A phenylalanine on a β-strand sat at the heart of this site on integration host factor subunit alpha, part of a bacterial DNA-bending protein. Nonpolar side chains surrounded it, with charged residues on the neighboring helices. The binder was a three-helix miniprotein of 81 residues.

Target sequence: MALTKEKIIEALFEEIDIPKSESRRLVENTLEIIKSALESGEDVLLSGFGKFVVKRKQPRRGRNPQTKQDIQLRARKVVVFKVSGVLRTNINNGHYAG

Starting binder: EELSEEEKIAEQMFIRFILVDIIAIQVENGIPASSKKKIKKALKLGKKTKEEYESLSDKQKEVIEKSFKKLGKILLEIINQ

In silico complex, binder last:
């Protein structure tokens, strides 16, 4: 069984001492924020361990060997997760305000 | 279908990095000041996790990064639910 929303919620409770009901709300709110950003075409940086990159794929060259309607339907937005070499800077990205 | 020890370690690290991002995003969206202690706890957890990753051999790091690629795809699926 792979990573799940429930595992993330439980980890907030176990590691950070946020009550489970609040942890669920925080996780769900965060996922919605990320989803909205990606839907509007914005990249989302995840504290230096990775980045969701939104790419606009235009079918200018008749991309792929298939020339069917699938190409037209799929060519608008693709989200790719890139693991970042900035993992080593992740710790120093703490907020200085306080 | 059990995860290997390396895969379990990778999943744990990945989750811990996600926790830091969840807290950071909530701070930017106006989390009450009463959460300041929990913010510091999350930052310490992130620092410790990064130090653990950096102490791994290059071979172990390669396994972890390969697992992170898979976990990132799963996280994207969770986001789109």
């Amino acid at each position: 069984m792979a990573l799940t929303k429930e595992k993330i919620i439980e980890a907030l409770f176990e590691e950070i001492d946020i009550p489970k009901s609040e942890s669920r709300r925080l996780v769900e709110n965060t996922l919605e924020i990320i989803k909205s950003a990606l839907e509007s075409g914005e990249d989302v940086l995840l504290s230096g361990f990775g980045k969701f990159v939104v790419k606009r794929k235009q079918p200018r060259r008749g991309r792929n060997p298939q020339t069917k309607q699938d190409i037209q339907l799929r060519a608008r937005k693709v989200v790719v997760f890139k693991v970042s070499g900035v993992l080593r800077t992740n710790i120093n990205n703490g907020h200085y305000a306080g | 279908e059990e995860l290997s020890e390396e895969e379990k370690i990778a999943e744990q690290m990945f989750i811990r990095f996600i926790l830091v991002d969840i807290i950071a995003i909530q701070v930017e969206n106006g989390i009450p000041a009463s959460s300041k202690k929990k913010i510091k706890k999350a930052l310490k957890l992130g620092k410790k996790t990064k130090e653990e990753y950096e102490s791994l051999s290059d071979k172990q790091k390669e396994v972890i990064e390969k697992s992170f690629k898979k976990l990132g795809k799963i996280l994207l699926e969770i986001i789109n639910q």

Binder helix 1 lay against that phenylalanine, target F49, and helices 2 and 3 extended the interface. Each candidate was made from, and compared with, the best design so far, called the parent. All structures and binding effects here were computed, and would need confirmation by experiment.

## Candidate 1: E54N+N80E

Binder E54, in helix 2, had no steady target contact, and N80, in helix 3, only grazed target K35. In the presence of E54N+N80E, predicted binding appeared unaffected, and the parent was kept. N54 found no partner and E80 merely brushed target K35 and V79, so both were probably too peripheral to matter.

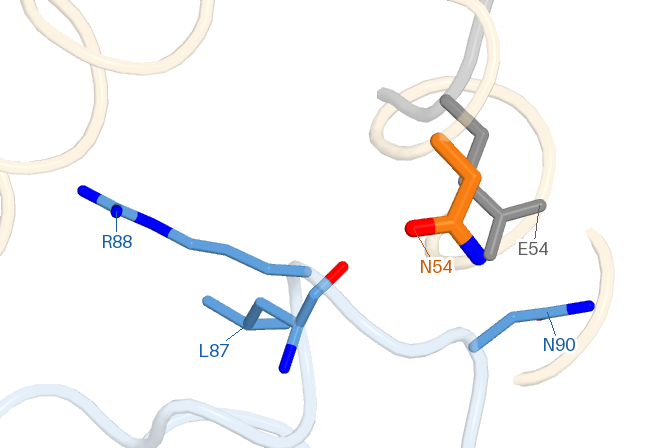
E54N near target L87, R88 and N90, with the old side chain gray, the new one orange and target residues blue. Only one of the repeated predictions is pictured each time, with dashes for its possible hydrogen bonds; some don't hold up in repeat predictions, and the text doesn't count them.

## Candidate 2: I25H+N29V

In binder helix 1, I25 lightly touched target T30 and I33, and N29 just reached target I33. The computed effect of I25H+N29V on binding was neutral, and the parent stayed. H25 rested more fully on T30 and I33, while V29 remained marginal. The cost of partly burying a polar ring may have offset the closer fit.

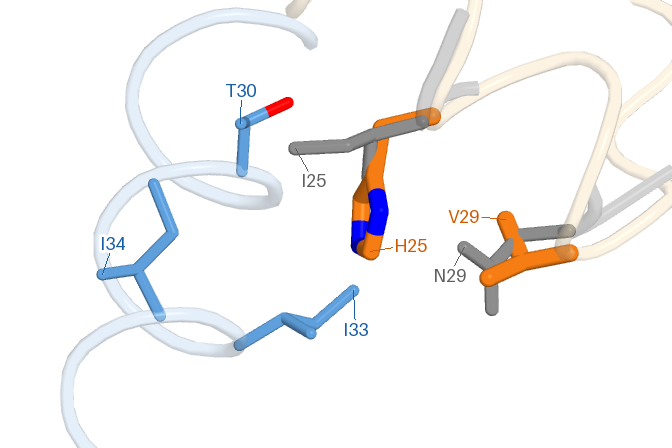
I25H+N29V beside target T30, I33 and I34.

## Candidate 3: D21V+Q26N+G30I+L71N

Binder D21 lay against target L46 and hydrogen-bonded to S47, while binder Q26 touched target L26 and bonded to T30. Binder G30 had no steady partner, and L71 rested on target L3. With these edits, modelled engagement with the target was enhanced, and the candidate became the parent.

V21 gave up the S47 bonds but stayed on L46. N26 hydrogen-bonded to target N29 as well as T30, I30 covered target L26, and N71 nearly left target L3. Binder I18 also reached target F49. A better match of nonpolar surfaces was a plausible cause, though no edit was tested alone.

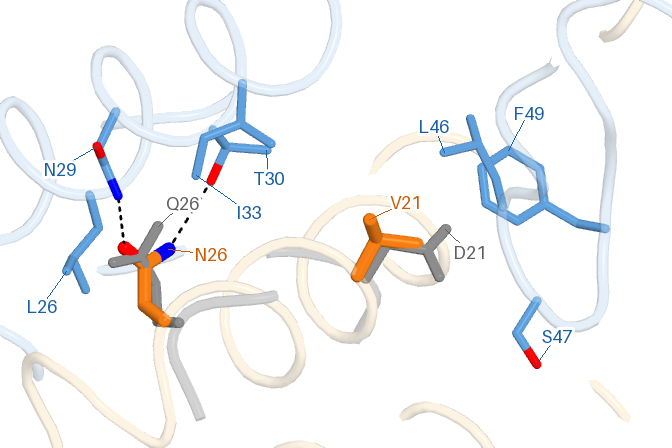
Q26N and D21V among target L26, N29, T30, L46, S47 and F49.

## Candidate 4: E1P+E2D+E11K+I74P

Binder E1 and E2 skimmed target M1. Binder E11 formed a salt bridge with target K7 and bonded to the backbone of target L3, a residue that binder I74 also touched. According to the model, these edits likely diminished binding greatly, and they were dropped. No reliable bound arrangement emerged. K11 may have repelled K7, and proline may have disrupted helix 3.

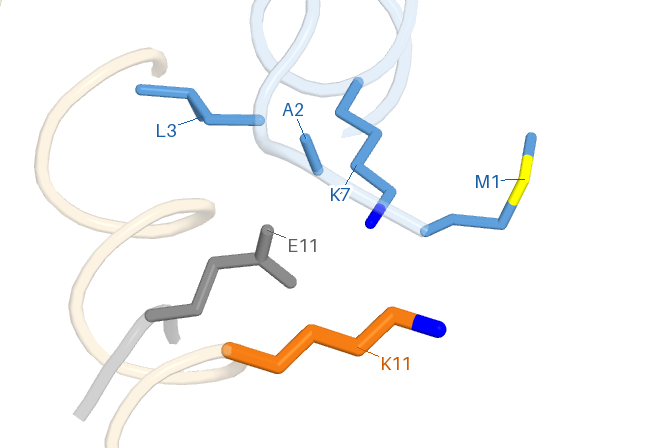
E11K laid onto the parent's pose, near target M1, A2, L3 and K7.

## Candidate 5: K38Y+E65D+I79R+N80D

Binder K38 lay along target I16 and I18 and bonded to the D17 backbone, and binder E65 paired with target R88. Binder I79 nestled against target I34, K35 and F52, with binder N80 grazing K35. Predicted binding strength for this variant seemed lower than for the parent, which was retained.

Y38 lost the backbone bond, D65 kept the salt bridge, and D80 had no steady partner. R79 paired with target E32, but left I34 and F52 and sat near the positive K35, probably a poor trade.

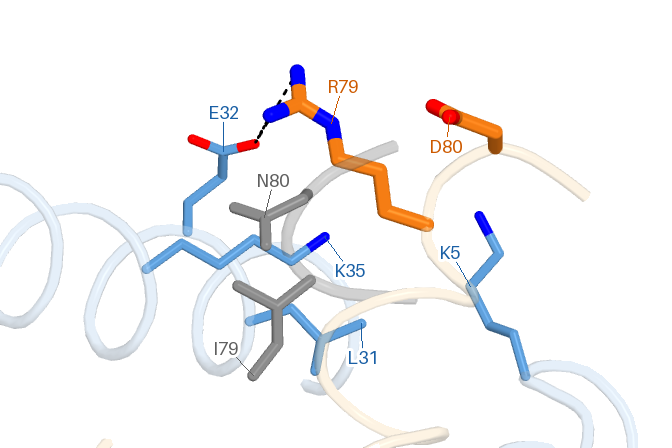
I79R and N80D near target L31, E32 and K35, with the parent laid onto the new pose.

## Candidate 6: E1S+K8E

Binder E1 only brushed target M1, and K8, in helix 1, had no lasting contact. In the presence of E1S+K8E, predicted binding appeared enhanced, and both edits were carried forward. Neither new residue engaged the target, and binder E11 lay less closely against target K7 while keeping its salt bridge. The contacts did not explain the gain.

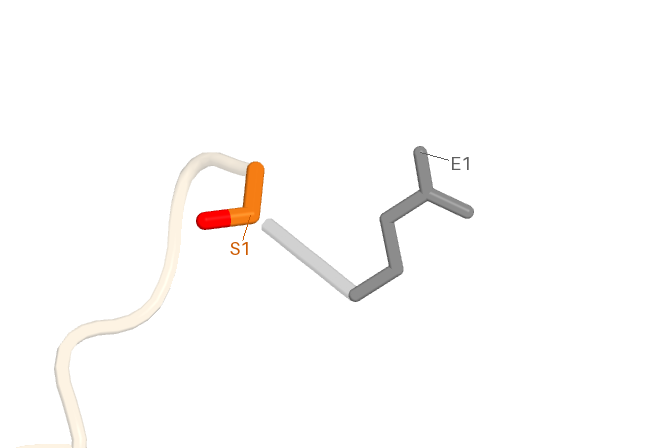
E1S, with the parent laid onto the new pose and no target residue close enough to draw.

## Candidate 7: L3I+E11L+N26Q+I79L

Binder L3 touched target M1, E11 paired with target K7, and N26 hydrogen-bonded to target L26, N29 and T30. Binder I79 sat among target L31, I34, K35 and F52. The computed effect on binding was severely detrimental, and the parent stood. The complex could not be modelled with confidence. L11 could offer K7 no polar partner, and the altered shapes at 26 and 79 may have added to the damage.

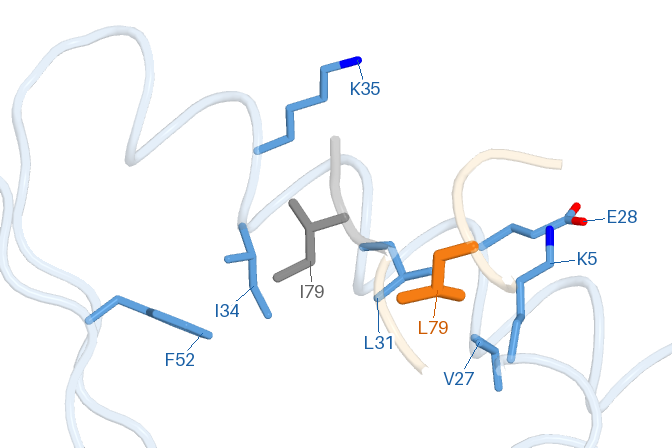
I79L laid onto the parent's pose, among target L31, I34, K35 and F52.

## Candidate 8: D58Y+N80Y

At opposite ends of binder helix 3, D58 had no steady partner and N80 skimmed target K35. With D58Y+N80Y, engagement was predicted to be preserved, and the parent was unchanged. Y58 leaned on target I91 and Y80 on K35, while binder F68 left target V83. Extra contact at the rim apparently brought no net benefit.

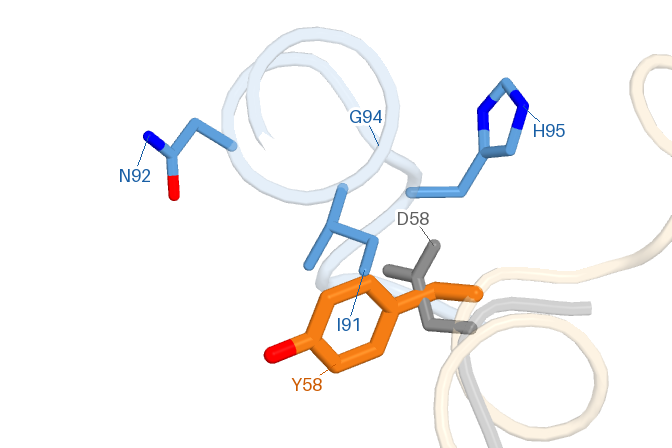
D58Y beside target I91, N92, G94 and H95.

## Candidate 9: F14Q+K41R+E62D+L76I

Binder F14 lay among target L3, F49 and F81, and L76 against target F52 and V79. Binder K41 touched target I16, while E62 had no steady contact. Predicted binding strength seemed far lower than for the parent, and the edits were discarded. No dependable pose was found. Placing polar glutamine in an aromatic cluster was a likely cause, although the other edits could not be excluded.

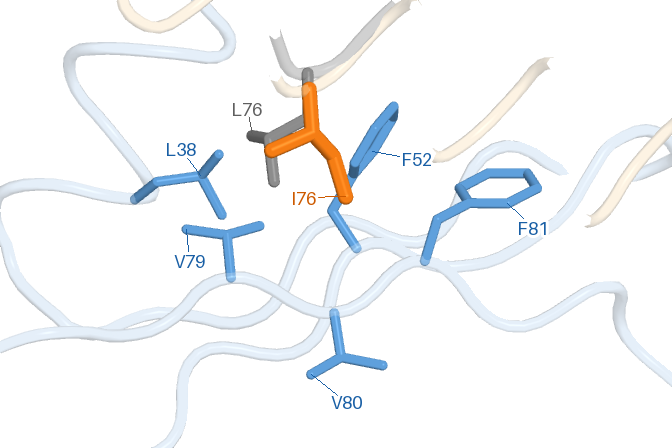
L76I near target L38, F52, V79 and F81.

## Candidate 10: L3I+I22V

Binder L3, in the opening loop, touched target M1, and I22, in helix 1, met target L12, L26 and T30. According to the model, L3I+I22V likely had no effect on binding, so the parent remained. I3 let go of M1, and V22 exchanged target L12 for V27. The M1 contact thus seemed dispensable, and position 22 tolerant of a smaller nonpolar residue.

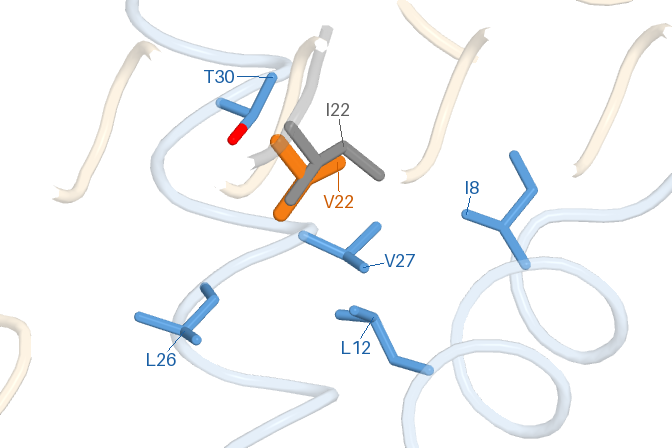
I22V among target L12, L26, V27 and T30.

## Candidate 11: K38E+G72L+I78R+I79F

Binder K38 held the target loop from I16 to I18. In helix 3, G72 scarcely reached target F52 and F81, I78 lay on target L3 and T4, and I79 met target L31, I34, K35 and F52. In the presence of these edits, predicted binding appeared sharply diminished, and the parent was kept. The binder could not be placed reliably. Crowding at 72 and 79, or the altered charges, may have been responsible.

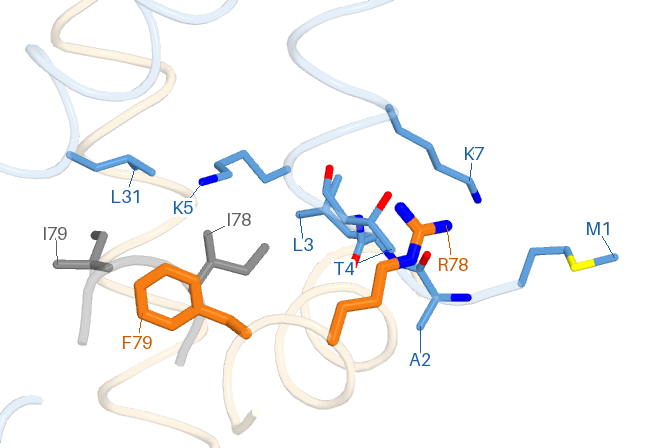
I79F and I78R laid onto the parent's pose, near target L3, T4, K5 and L31.

## Candidate 12: F17Y+K38E+E54D+I79Y

Binder F17 rested on target F49, K38 bonded to the target D17 backbone, E54 lacked a partner, and I79 occupied the hollow by target I34 and F52. The computed effect on binding was strongly detrimental, and no edit was retained.

Y17 kept F49 and added target L87, and D54 grazed target R88. However, E38 lost the backbone bond, Y79 lost I34 and F52, and binder R16 parted from target E15. Plausibly, tyrosine fitted the hollow poorly and glutamate was unwelcome near the acidic D17.

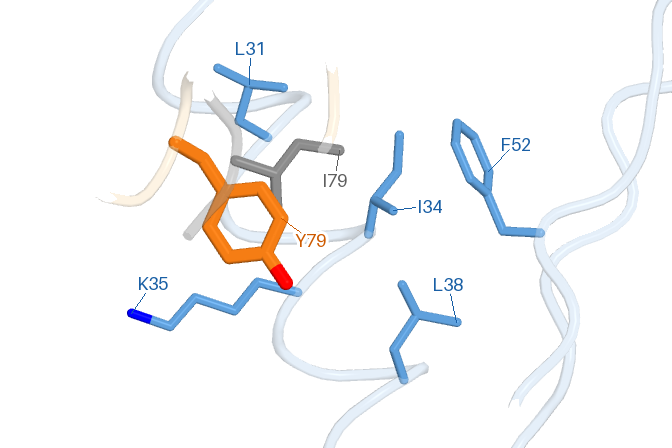
I79Y beside target L31, I34, K35 and F52.

## Candidate 13: I15F+L45N

Binder I15, in helix 1, touched target L3, and L45, in helix 2, lay against target E15. With I15F+L45N, engagement was predicted to be badly impaired, and the parent stayed. F15 extended to target K7 and I8, while N45 lost contact. The salt bridges to target K7 and E15 disappeared, and binder I18 left target F49. The larger ring may have wedged helix 1 away, although L45N could also have contributed.

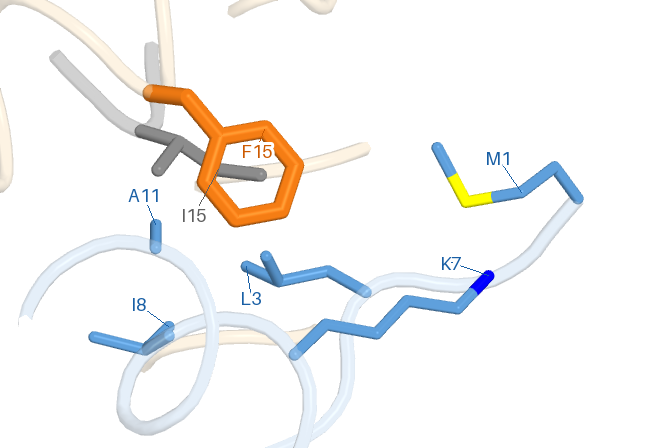
I15F among target L3, K7, I8 and A11.

## Candidate 14: K61W+K69L+G72L+I78M

Along binder helix 3, K61 had no steady partner, K69 brushed target F81 and V83, G72 brushed target F52 and F81, and I78 lay on target L3 and T4. Computed binding strength seemed far below that of the parent, which was retained.

W61 reached target R88, L72 pressed on F81 and M78 added target K5, while L69 made no steady contact. Binder F14 lost F81, however, and binder F68 lost V83. Bulk at 72 may have displaced existing packing, but that edit was never isolated.

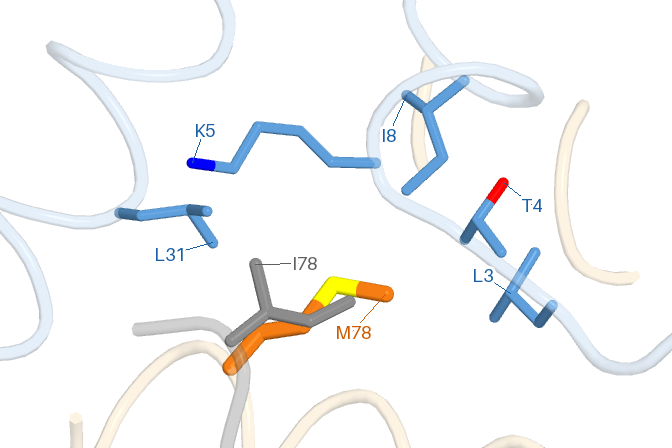
I78M near target L3, T4 and K5.

## Candidate 15: E11Q+I18L

In binder helix 1, E11 formed a salt bridge with target K7, and I18 touched target I8 and F49. According to the model, E11Q+I18L likely enhanced binding, and this candidate became the parent.

Q11 hydrogen-bonded to K7 and the backbone of target M1. L18 kept I8 and F49, while binder V21 and L75 also closed onto F49. A neutral amide can both donate and accept hydrogen bonds, and leucine suits a helix better than isoleucine does, so either edit could have helped.

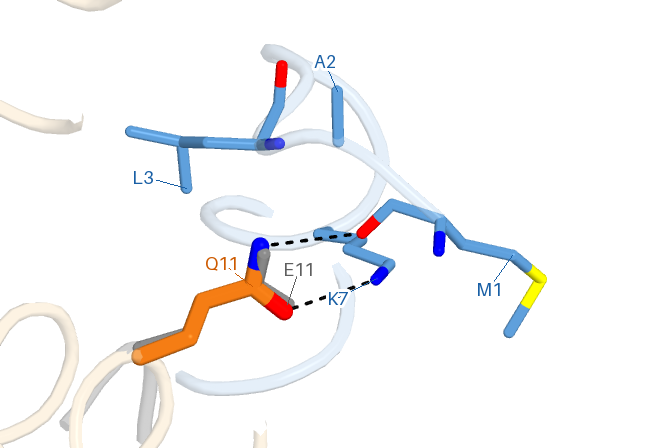
E11Q beside target M1, A2, L3 and K7.

## Candidate 16: L3V+L18M+I30V+Y53K

Binder L3 touched target M1, L18 spanned target I8 and F49, I30 covered target L26, and Y53 lay on target L87 and I91. In the presence of these edits, predicted binding appeared diminished, and the parent stood.

V30 kept its contact, but V3 lost M1, M18 lost I8, and K53 only grazed target G48. The salt bridge between binder E65 and target R88 also vanished. Reduced nonpolar cover over I8, L87 and I91 was a plausible explanation.

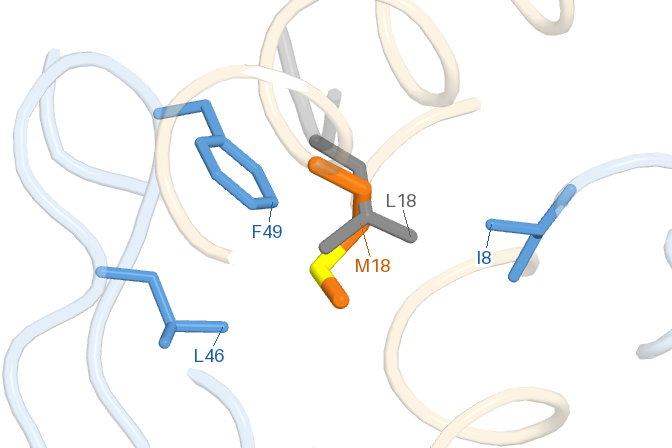
L18M among target I8, L46 and F49.

## Candidate 17: F14E+L76F

Binder F14 sat among target L3, F49 and F81, and L76 against target F52 and V79. The computed effect of F14E+L76F on binding was highly detrimental, and the parent was kept. E14 retained only F49, and although F76 added target L38, binder L18 left target I8 and binder V21 left F49. A charge in the aromatic cluster was probably costly, but position 76 changed too, as it had alongside F14Q.

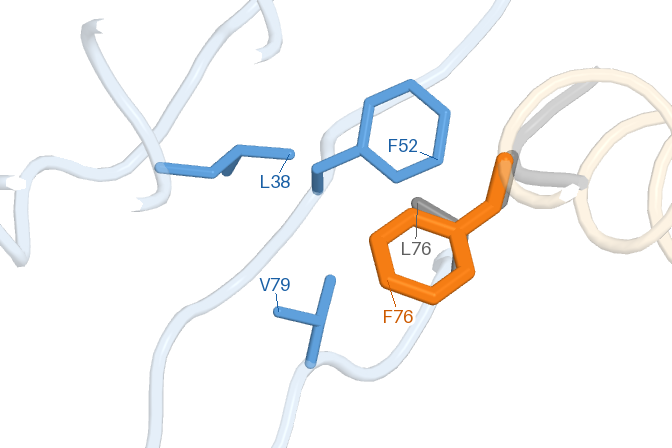
L76F beside target L38, F52 and V79.

## The resulting design

Candidate 15 was the best overall, with predicted binding far better than that of the start. It carried E1S+K8E+E11Q+I18L+D21V+Q26N+G30I+L71N.

Final binder: SELSEEEEIAQQMFIRFLLVVIIAINVENIIPASSKKKIKKALKLGKKTKEEYESLSDKQKEVIEKSFKKNGKILLEIINQ

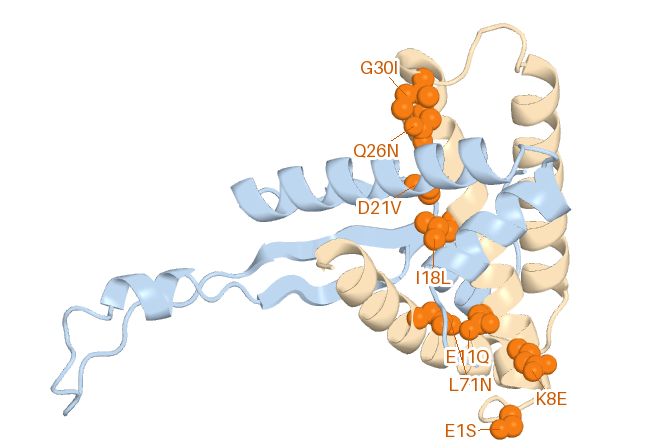
The final complex, with the target pale blue, the binder pale orange and side chains that differ from the start as orange spheres.

The predictions favored a closely fitted nonpolar face around target F49, supplied by binder F14, F17, L18, V21 and L75. Binder L76 and I79 extended that face over target F52, Y53 covered target L87 and I91, and isoleucine or valine at 22 met target L26 and T30. At the borders, they favored well-placed polar groups: glutamine at 11 for target M1 and K7, asparagine at 26 for target N29 and T30, and positive side chains at 16, 38 and 41 for the acidic stretch at target E15 and D17.

Because edits always came in groups, the cautions remained inferences. The predictions disfavored designs with a polar residue at 14, lysine or leucine at 11, glutamate at 38, proline within helix 3, added bulk at 15 or 72, or any tested replacement of I79. They favored preserving the fit of the core over adding contacts with larger side chains.